Biochemist: The target is a GCN5-related N-acetyltransferase from Alphaproteobacteria: MREAGAGVTNAWRMARLDDVARIARLSNSIHILFPEREEVFAEKVRLSPEGCQVLEADDRIVGYILSHRWRRQSPAALDSLLGELPAKADCWYIHDLGMGAGARGTGAATEIVGRIIRAAERERLPVVALVAIAGAIGFWRKLGFQVVVAKGLAAKLREYGENAVYMELTLGAAGVASPS

The starting minibinder is: MNVEYTQQEAREALADIISAYKEVNENYGPDDEDAEQVRRALRAAILFDGPRVSEKAYQAVKKLLA

The predicted pose of the binder on its target:
Amino acid sequence: MREAGAGVTNAWRMARLDDVARIARLSNSIHILFPEREEVFAEKVRLSPEGCQVLEADDRIVGYILSHRWRRQSPAALDSLLGELPAKADCWYIHDLGMGAGARGTGAATEIVGRIIRAAERERLPVVALVAIAGAIGFWRKLGFQVVVAKGLAAKLREYGENAVYMELTLGAAGVASPS
Amino acid sequence: MNVEYTQQEAREALADIISAYKEVNENYGPDDEDAEQVRRALRAAILFDGPRVSEKAYQAVKKLLA
């Protein structure tokens, strides 16, 4: 019998600046060909506290999400600073969602995406957006994200890798988003 | 994003991605650069998920996309 008090369950929490080195190490171990500097992660944690979270298990960071308010169809360059968030955001942008081996298959990724969707709805944003690599398209489509053929974006998307695509989830797609 | 798929989830994802690929082809011409970026990504996704369903399904999809 597994005791709840004896085991630490995986839980999402807001990232703190002292998590950044561990977030960067995990992210760069997942994205070997596209490493990003710690400064890039630190900036997002500072600018978007609710959008940047870590999945913690037994005092270890085993997953993370980095997301923030942004402008649609304007994915930022990798390994670059945002500077500031736009005054008139029209989407919530997911920069990255990374899961370590021990966290995959637990539902944690779906859980945090749900929380980001609700945050975007609270801010009355029309869209949650991201750039997906080919292997992740199925996951995002299952969550209701759609591929978008956006004018003039092809060259920028190739910077993310050969087979990257811009995706959007329209909030309230099945009707008006619930008031709350 | 790194995701573990069950065989049933891979089957569903493959069918869904094939549907998206066909929709892009129905709505955009072959010379549209932005649509071609999307087609390339969807083709790669189909080839990623196909082997997770079965070798026979994978080979059938490869012939369809050729």

All structures and changes in binding here are computed predictions, unconfirmed by measurement.

Tell me plainly, does p.Arg40Trp help or harm binding?

Structural biologist: It harms predicted binding. Binder Arg40, in helix 2, lies near the like-charged target Arg158. Tryptophan removes that repulsion but only grazes target Glu162 and Asn163, probably leaving its ring exposed.

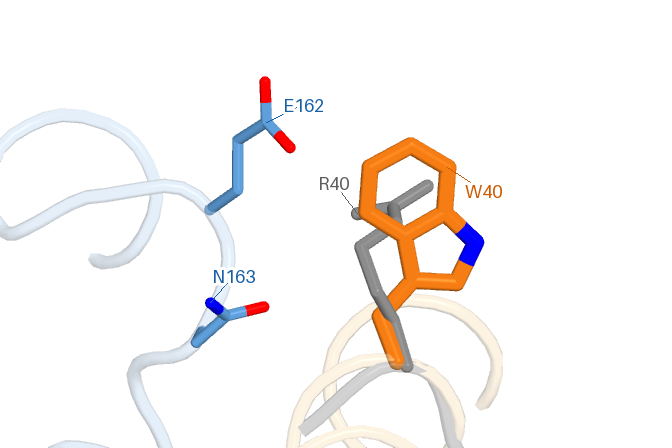
Around p.Arg40Trp, the old side chain is gray, the new one orange, and target Glu162 and Asn163 blue. In every panel, a dashed line is a polar contact in that particular model; the description keeps to bonds found in a majority of the models.

Biochemist: How does p.Val38Glu affect recognition of the target?

Structural biologist: Predicted recognition suffers greatly. Binder Val38, in helix 2, nestles against target Val147, Val149 and Val165. The glutamate variant cannot be placed reliably, but burying a charge among those valines would probably be costly.

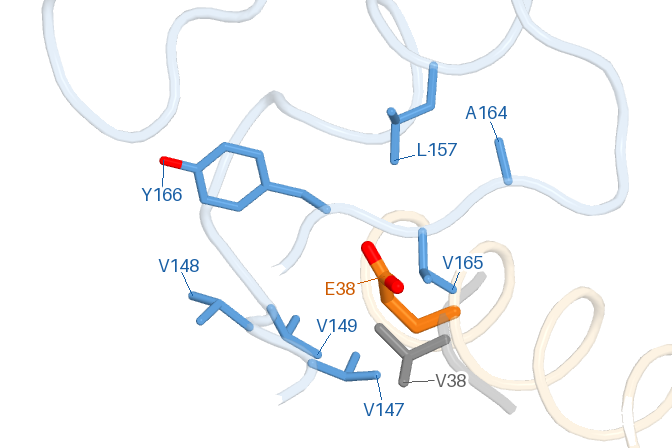
The p.Val38Glu site, with target residues including Val147, Val149 and Val165.

Biochemist: Is p.Tyr28Leu an improvement or a regression?

Structural biologist: A predicted regression. Either loop residue rests on target Val149, but binder Leu42 loses target Val147. The larger ring may support the neighbouring packing better.

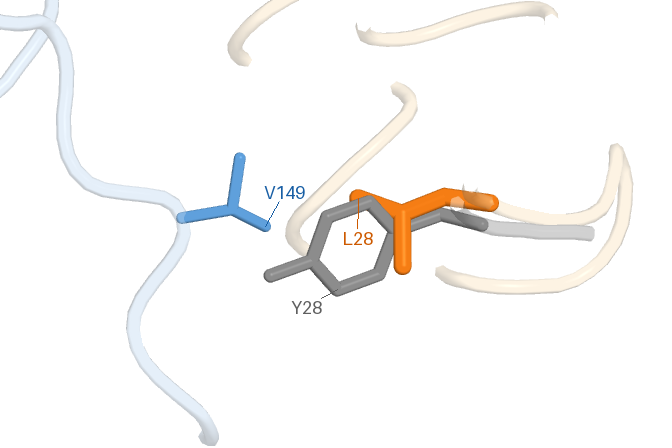
The p.Tyr28Leu site beside target Val149.

Biochemist: Does p.Ala15Pro/p.Ala45Glu help or harm?

Structural biologist: It helps, by prediction, and becomes the running best. Binder Ala45, in helix 2, touches target Ala134 and Ile137; glutamate hydrogen-bonds to the target backbone from Gly135 through Gly138. A helix begins there, where free amide groups typically welcome a carboxylate. The binder's N-terminus also gains contacts with target Asp96, Leu97 and Trp140. Position 15, in helix 1, has no stable contact either way, so glutamate is the likelier contributor, though this step cannot separate them.

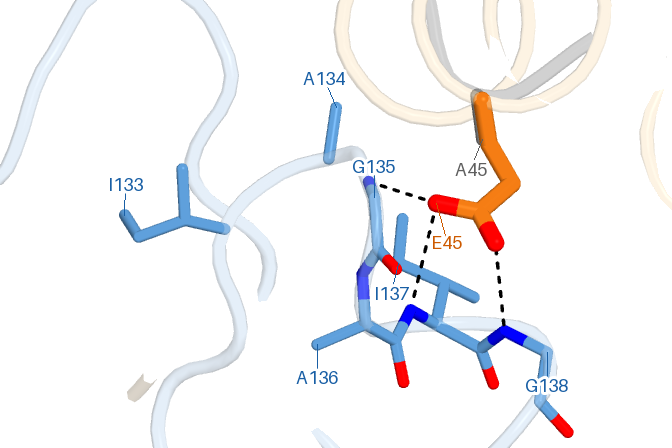
The p.Ala45Glu site, with target Ile133 through Gly138.

Biochemist: What does p.Gly50Ala do to recognition?

Structural biologist: Modelled recognition improves, and the mutation is kept. Neither residue holds a target contact, and binder Val3 and Leu42 lose target Leu97 and Ile137, respectively. Contacts don't explain the gain; alanine may stabilise helix 2.

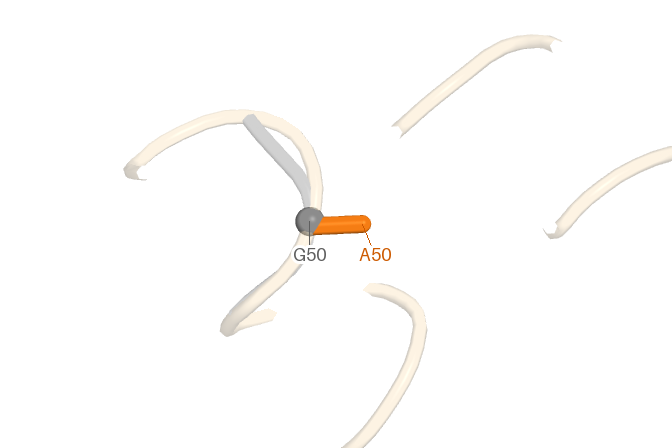
The p.Gly50Ala site, with no target residue near enough to draw.

Biochemist: Is p.Ala20Val an improvement or a regression over the running best?

Structural biologist: A predicted improvement, carried forward. In helix 1, alanine just brushes target Arg141, while valine also reaches target Val147. The added nonpolar bulk may fill a gap, although binder Ile17 loses its contact with that arginine.

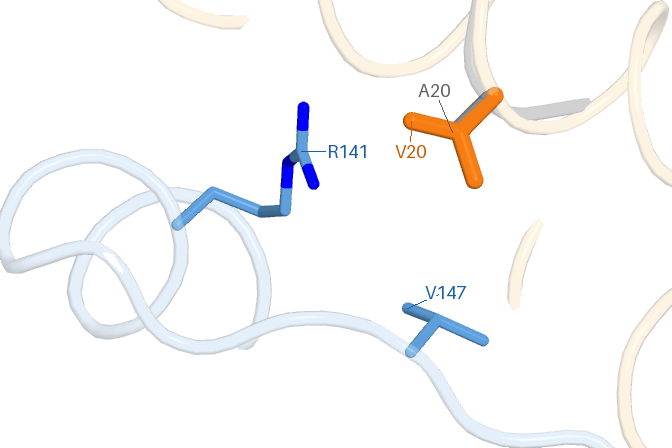
The p.Ala20Val site, with target Arg141 and Val147.

Biochemist: Plainly, does p.Ala41Gln help or harm?

Structural biologist: It harms predicted binding badly. Binder Ala41, in helix 2, sits against target Asn163, Ala164 and Val165. Glutamine adds a hydrogen bond to the Asn163 backbone, but binder Gln37 loses its bond to the target Glu162 backbone, and binder Ala44 leaves target Asn163. The longer side chain may lever the helix away.

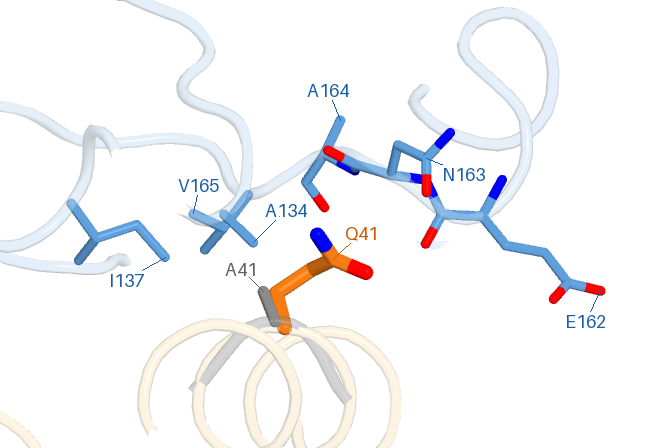
The p.Ala41Gln site, with target residues including Glu162 through Val165.

Biochemist: And how does recognition fare with p.Ala41Leu?

Structural biologist: It suffers greatly in the prediction. Leucine keeps alanine's partners and adds target Ile133, Ala134 and Ile137, yet binder Gln37 and Ala44 lose the same contacts. Polar and nonpolar replacements both do poorly, suggesting that size is the problem.

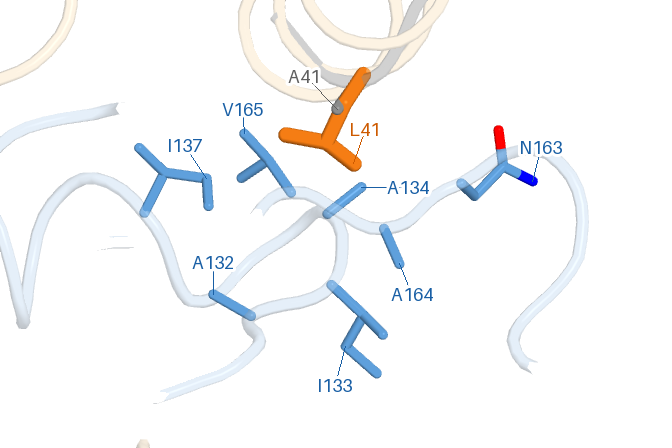
The p.Ala41Leu site, with target residues including Ile133, Ile137 and Asn163.

Biochemist: Is p.Val20Trp/p.Asp34Val an improvement or a regression?

Structural biologist: A large predicted regression. Tryptophan presses on target Arg141 and Val147 and reaches Gln146 and Met167. However, binder Asp34, in helix 2, hydrogen-bonds to the backbone of target Gly152, Leu153 and Ala154, another helix start, where valine offers only packing. Losing that cap is a plausible cause, though tryptophan may share the blame.

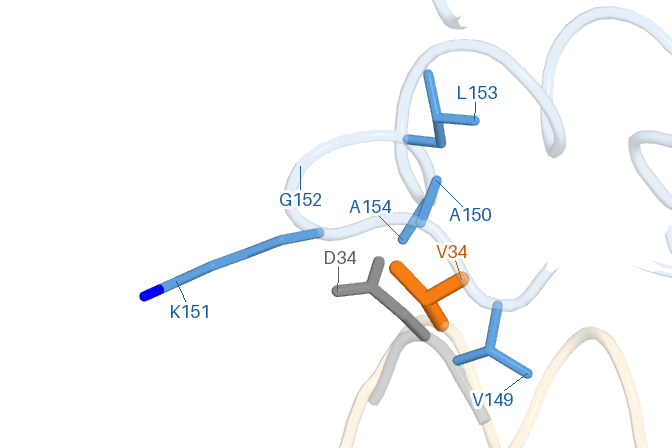
The p.Asp34Val site, with target Val149 through Ala154.

Biochemist: Does p.Glu4Asp/p.Val20Leu help or harm?

Structural biologist: Neither, really, by prediction, so the running best stands. In the binder's opening loop, aspartate touches target Arg104 as glutamate does. Leucine meets target Arg141 and Val147 more fully than valine, while binder Leu42 replaces Ile17 against target Ile137, with no evident net gain.

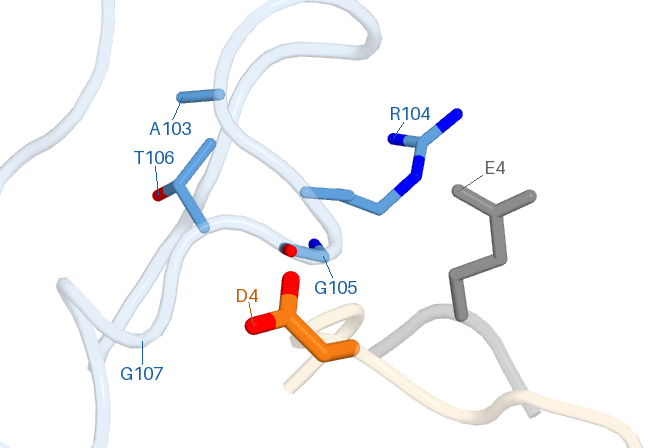
The p.Glu4Asp site, with target Arg104 and its neighbours.

Biochemist: Could you help me understand how p.Ala13Pro affects recognition?

Structural biologist: Computed recognition suffers. Both residues merely skim target Gly138, but proline may distort helix 1 and shift the N-terminus. Binder Met1 loses target Trp140, and binder Asn2 loses target Ile30 and a hydrogen bond to the Met99 backbone.

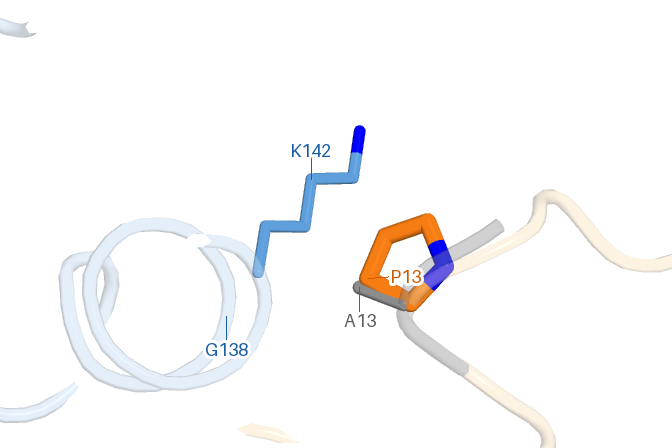
The p.Ala13Pro site, with target Gly138 and Lys142.

Biochemist: Is p.Asp49His/p.Leu64Phe an improvement or a regression?

Structural biologist: A predicted improvement, and the new running best. In helix 2, histidine lightly touches target Gly138, whereas aspartate has no stable contact. Position 64, in helix 3, has none before or after. Binder Tyr5 gains a hydrogen bond to the target Gly135 backbone, but other contacts go, including binder Glu12's salt bridge to target Lys142. The contacts give no clear explanation, and neither mutation can be credited alone.

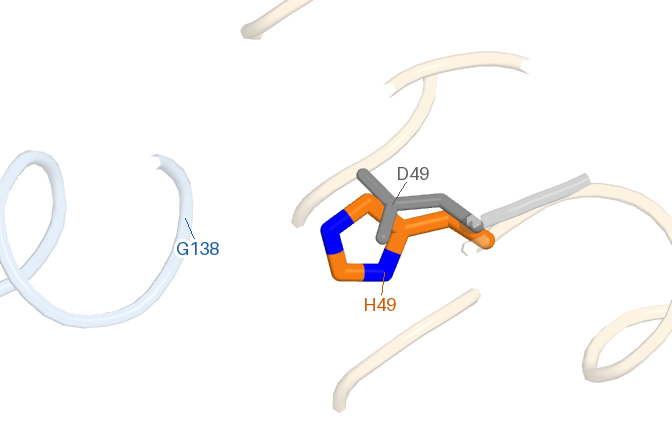
The p.Asp49His site beside target Gly138.

Biochemist: Tell me whether p.Glu4Arg/p.Ala35Asp helps or harms.

Structural biologist: It harms expected binding. Binder Glu4 forms a salt bridge with target Arg104; arginine loses the contact, plausibly through repulsion. Position 35, in helix 2, grazes target Val149 either way, though its new charge could also cost something.

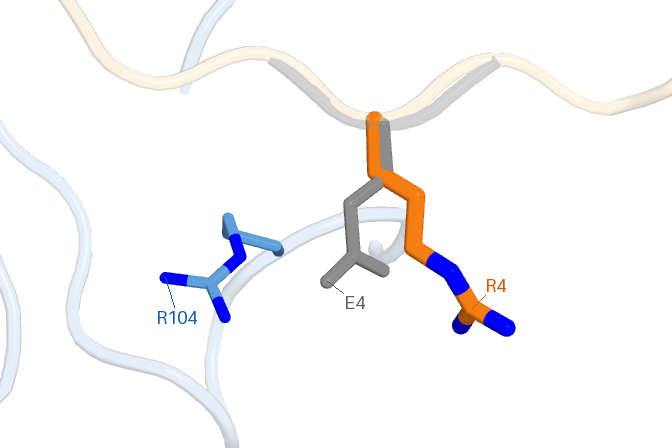
The p.Glu4Arg site, with target Arg104.

Biochemist: What is the effect of p.Glu33Pro/p.Ala35Ser on recognition?

Structural biologist: Predicted recognition looks essentially the same, so neither is kept. Binder Glu33, in helix 2, leans on target Ala154 and pairs with target Arg158; proline only brushes Ala154. Serine, like alanine, skims target Val149. The salt bridge may be dispensable, or offset by binder Gln37's new hydrogen bond to the target Gly161 backbone.

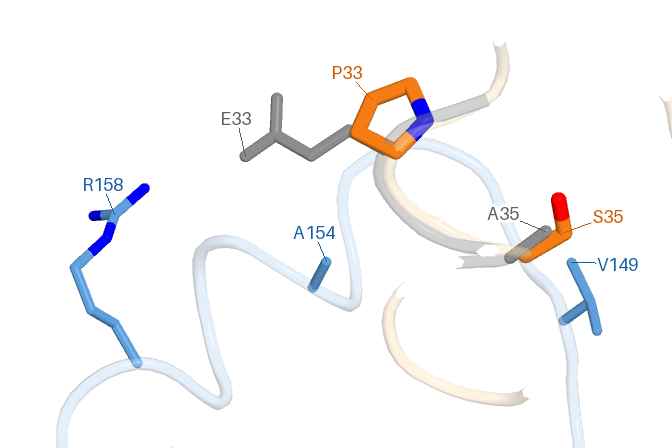
The p.Glu33Pro/p.Ala35Ser sites, with target Val149, Ala154 and Arg158.

Biochemist: Is p.Glu9Ala an improvement or a regression?

Structural biologist: A computed regression. Binder Glu9, in helix 1, only just reaches target Lys142, and alanine has no lasting contact. Binder Glu12 regains its salt bridge, but binder Tyr5 loses hydrogen bonds to the backbone of target Gly135 and Phe139, and binder Met1 leaves Phe139. The cost may therefore be indirect.

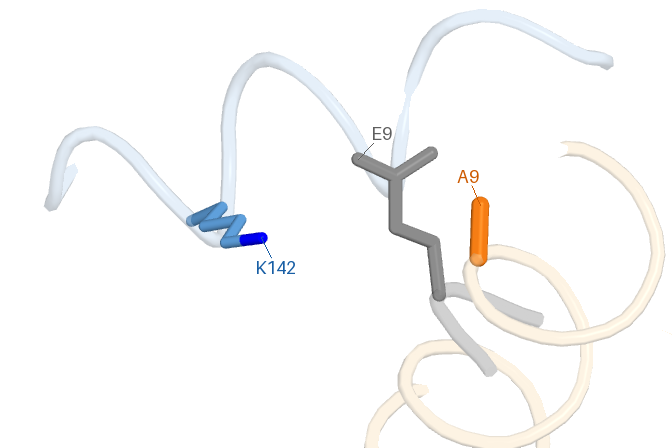
The p.Glu9Ala site, with target Lys142.

Biochemist: Does p.Tyr28Leu/p.Arg40Tyr help or harm?

Structural biologist: Neither, by prediction, and the running best stays. Leucine retains target Val149, while tyrosine keeps arginine's contact with target Glu162 and adds a hydrogen bond to it. That might offset the cost leucine shows alone, but the surrounding design now differs.

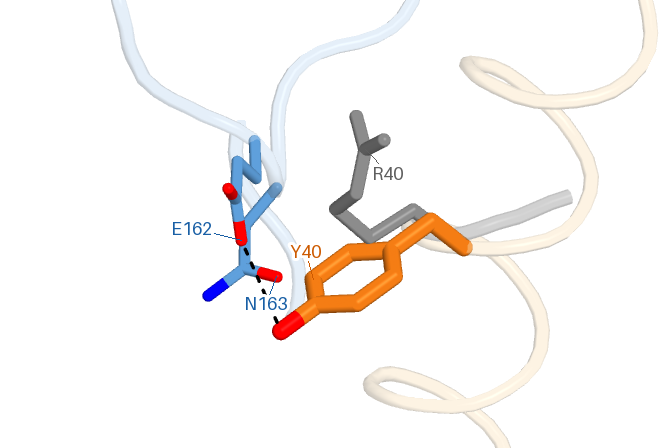
The p.Arg40Tyr site, with target Glu162 and Asn163.

Biochemist: Which design comes out best overall?

Structural biologist: The one carrying p.Ala15Pro/p.Ala20Val/p.Ala45Glu/p.Asp49His/p.Gly50Ala/p.Leu64Phe. Its predicted binding is far better than the starting design's, and its interface is confidently modelled.

Its sequence is: MNVEYTQQEAREALPDIISVYKEVNENYGPDDEDAEQVRRALRAEILFHAPRVSEKAYQAVKKFLA

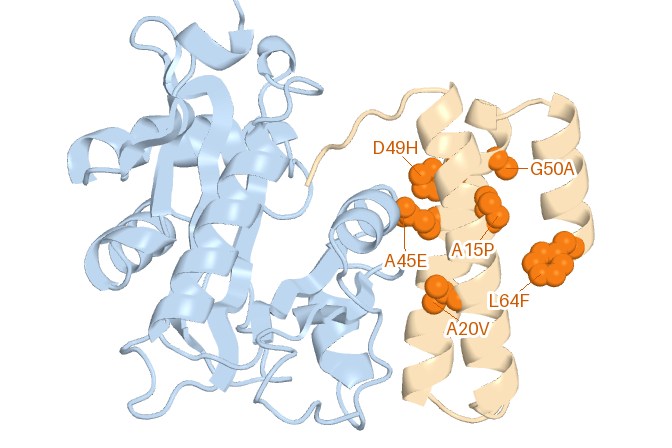
The whole final complex, with the target pale blue, the binder pale orange, and side chains that differ from the start as orange spheres.

Biochemist: So what does this target want from a binder?

Structural biologist: The predictions favour an interface built on helix 2. Binder Asp34 and Glu45 offer carboxylates to the backbone where target helices begin, although no step changes either alone. Between them, the binder does best with nonpolar Val38 on the target's valine patch and small Ala41 against target Asn163 and Val165.

Around that core, they favour a medium nonpolar side chain at binder position 20, an acid at 4 facing target Arg104, alanine at 50, and keeping Glu9, which may support the contacts of binder Met1 and Tyr5. They argue against charge at 38, bulk at 41, proline at 13, tryptophan at 40 and, less certainly, valine at 34 or arginine at 4.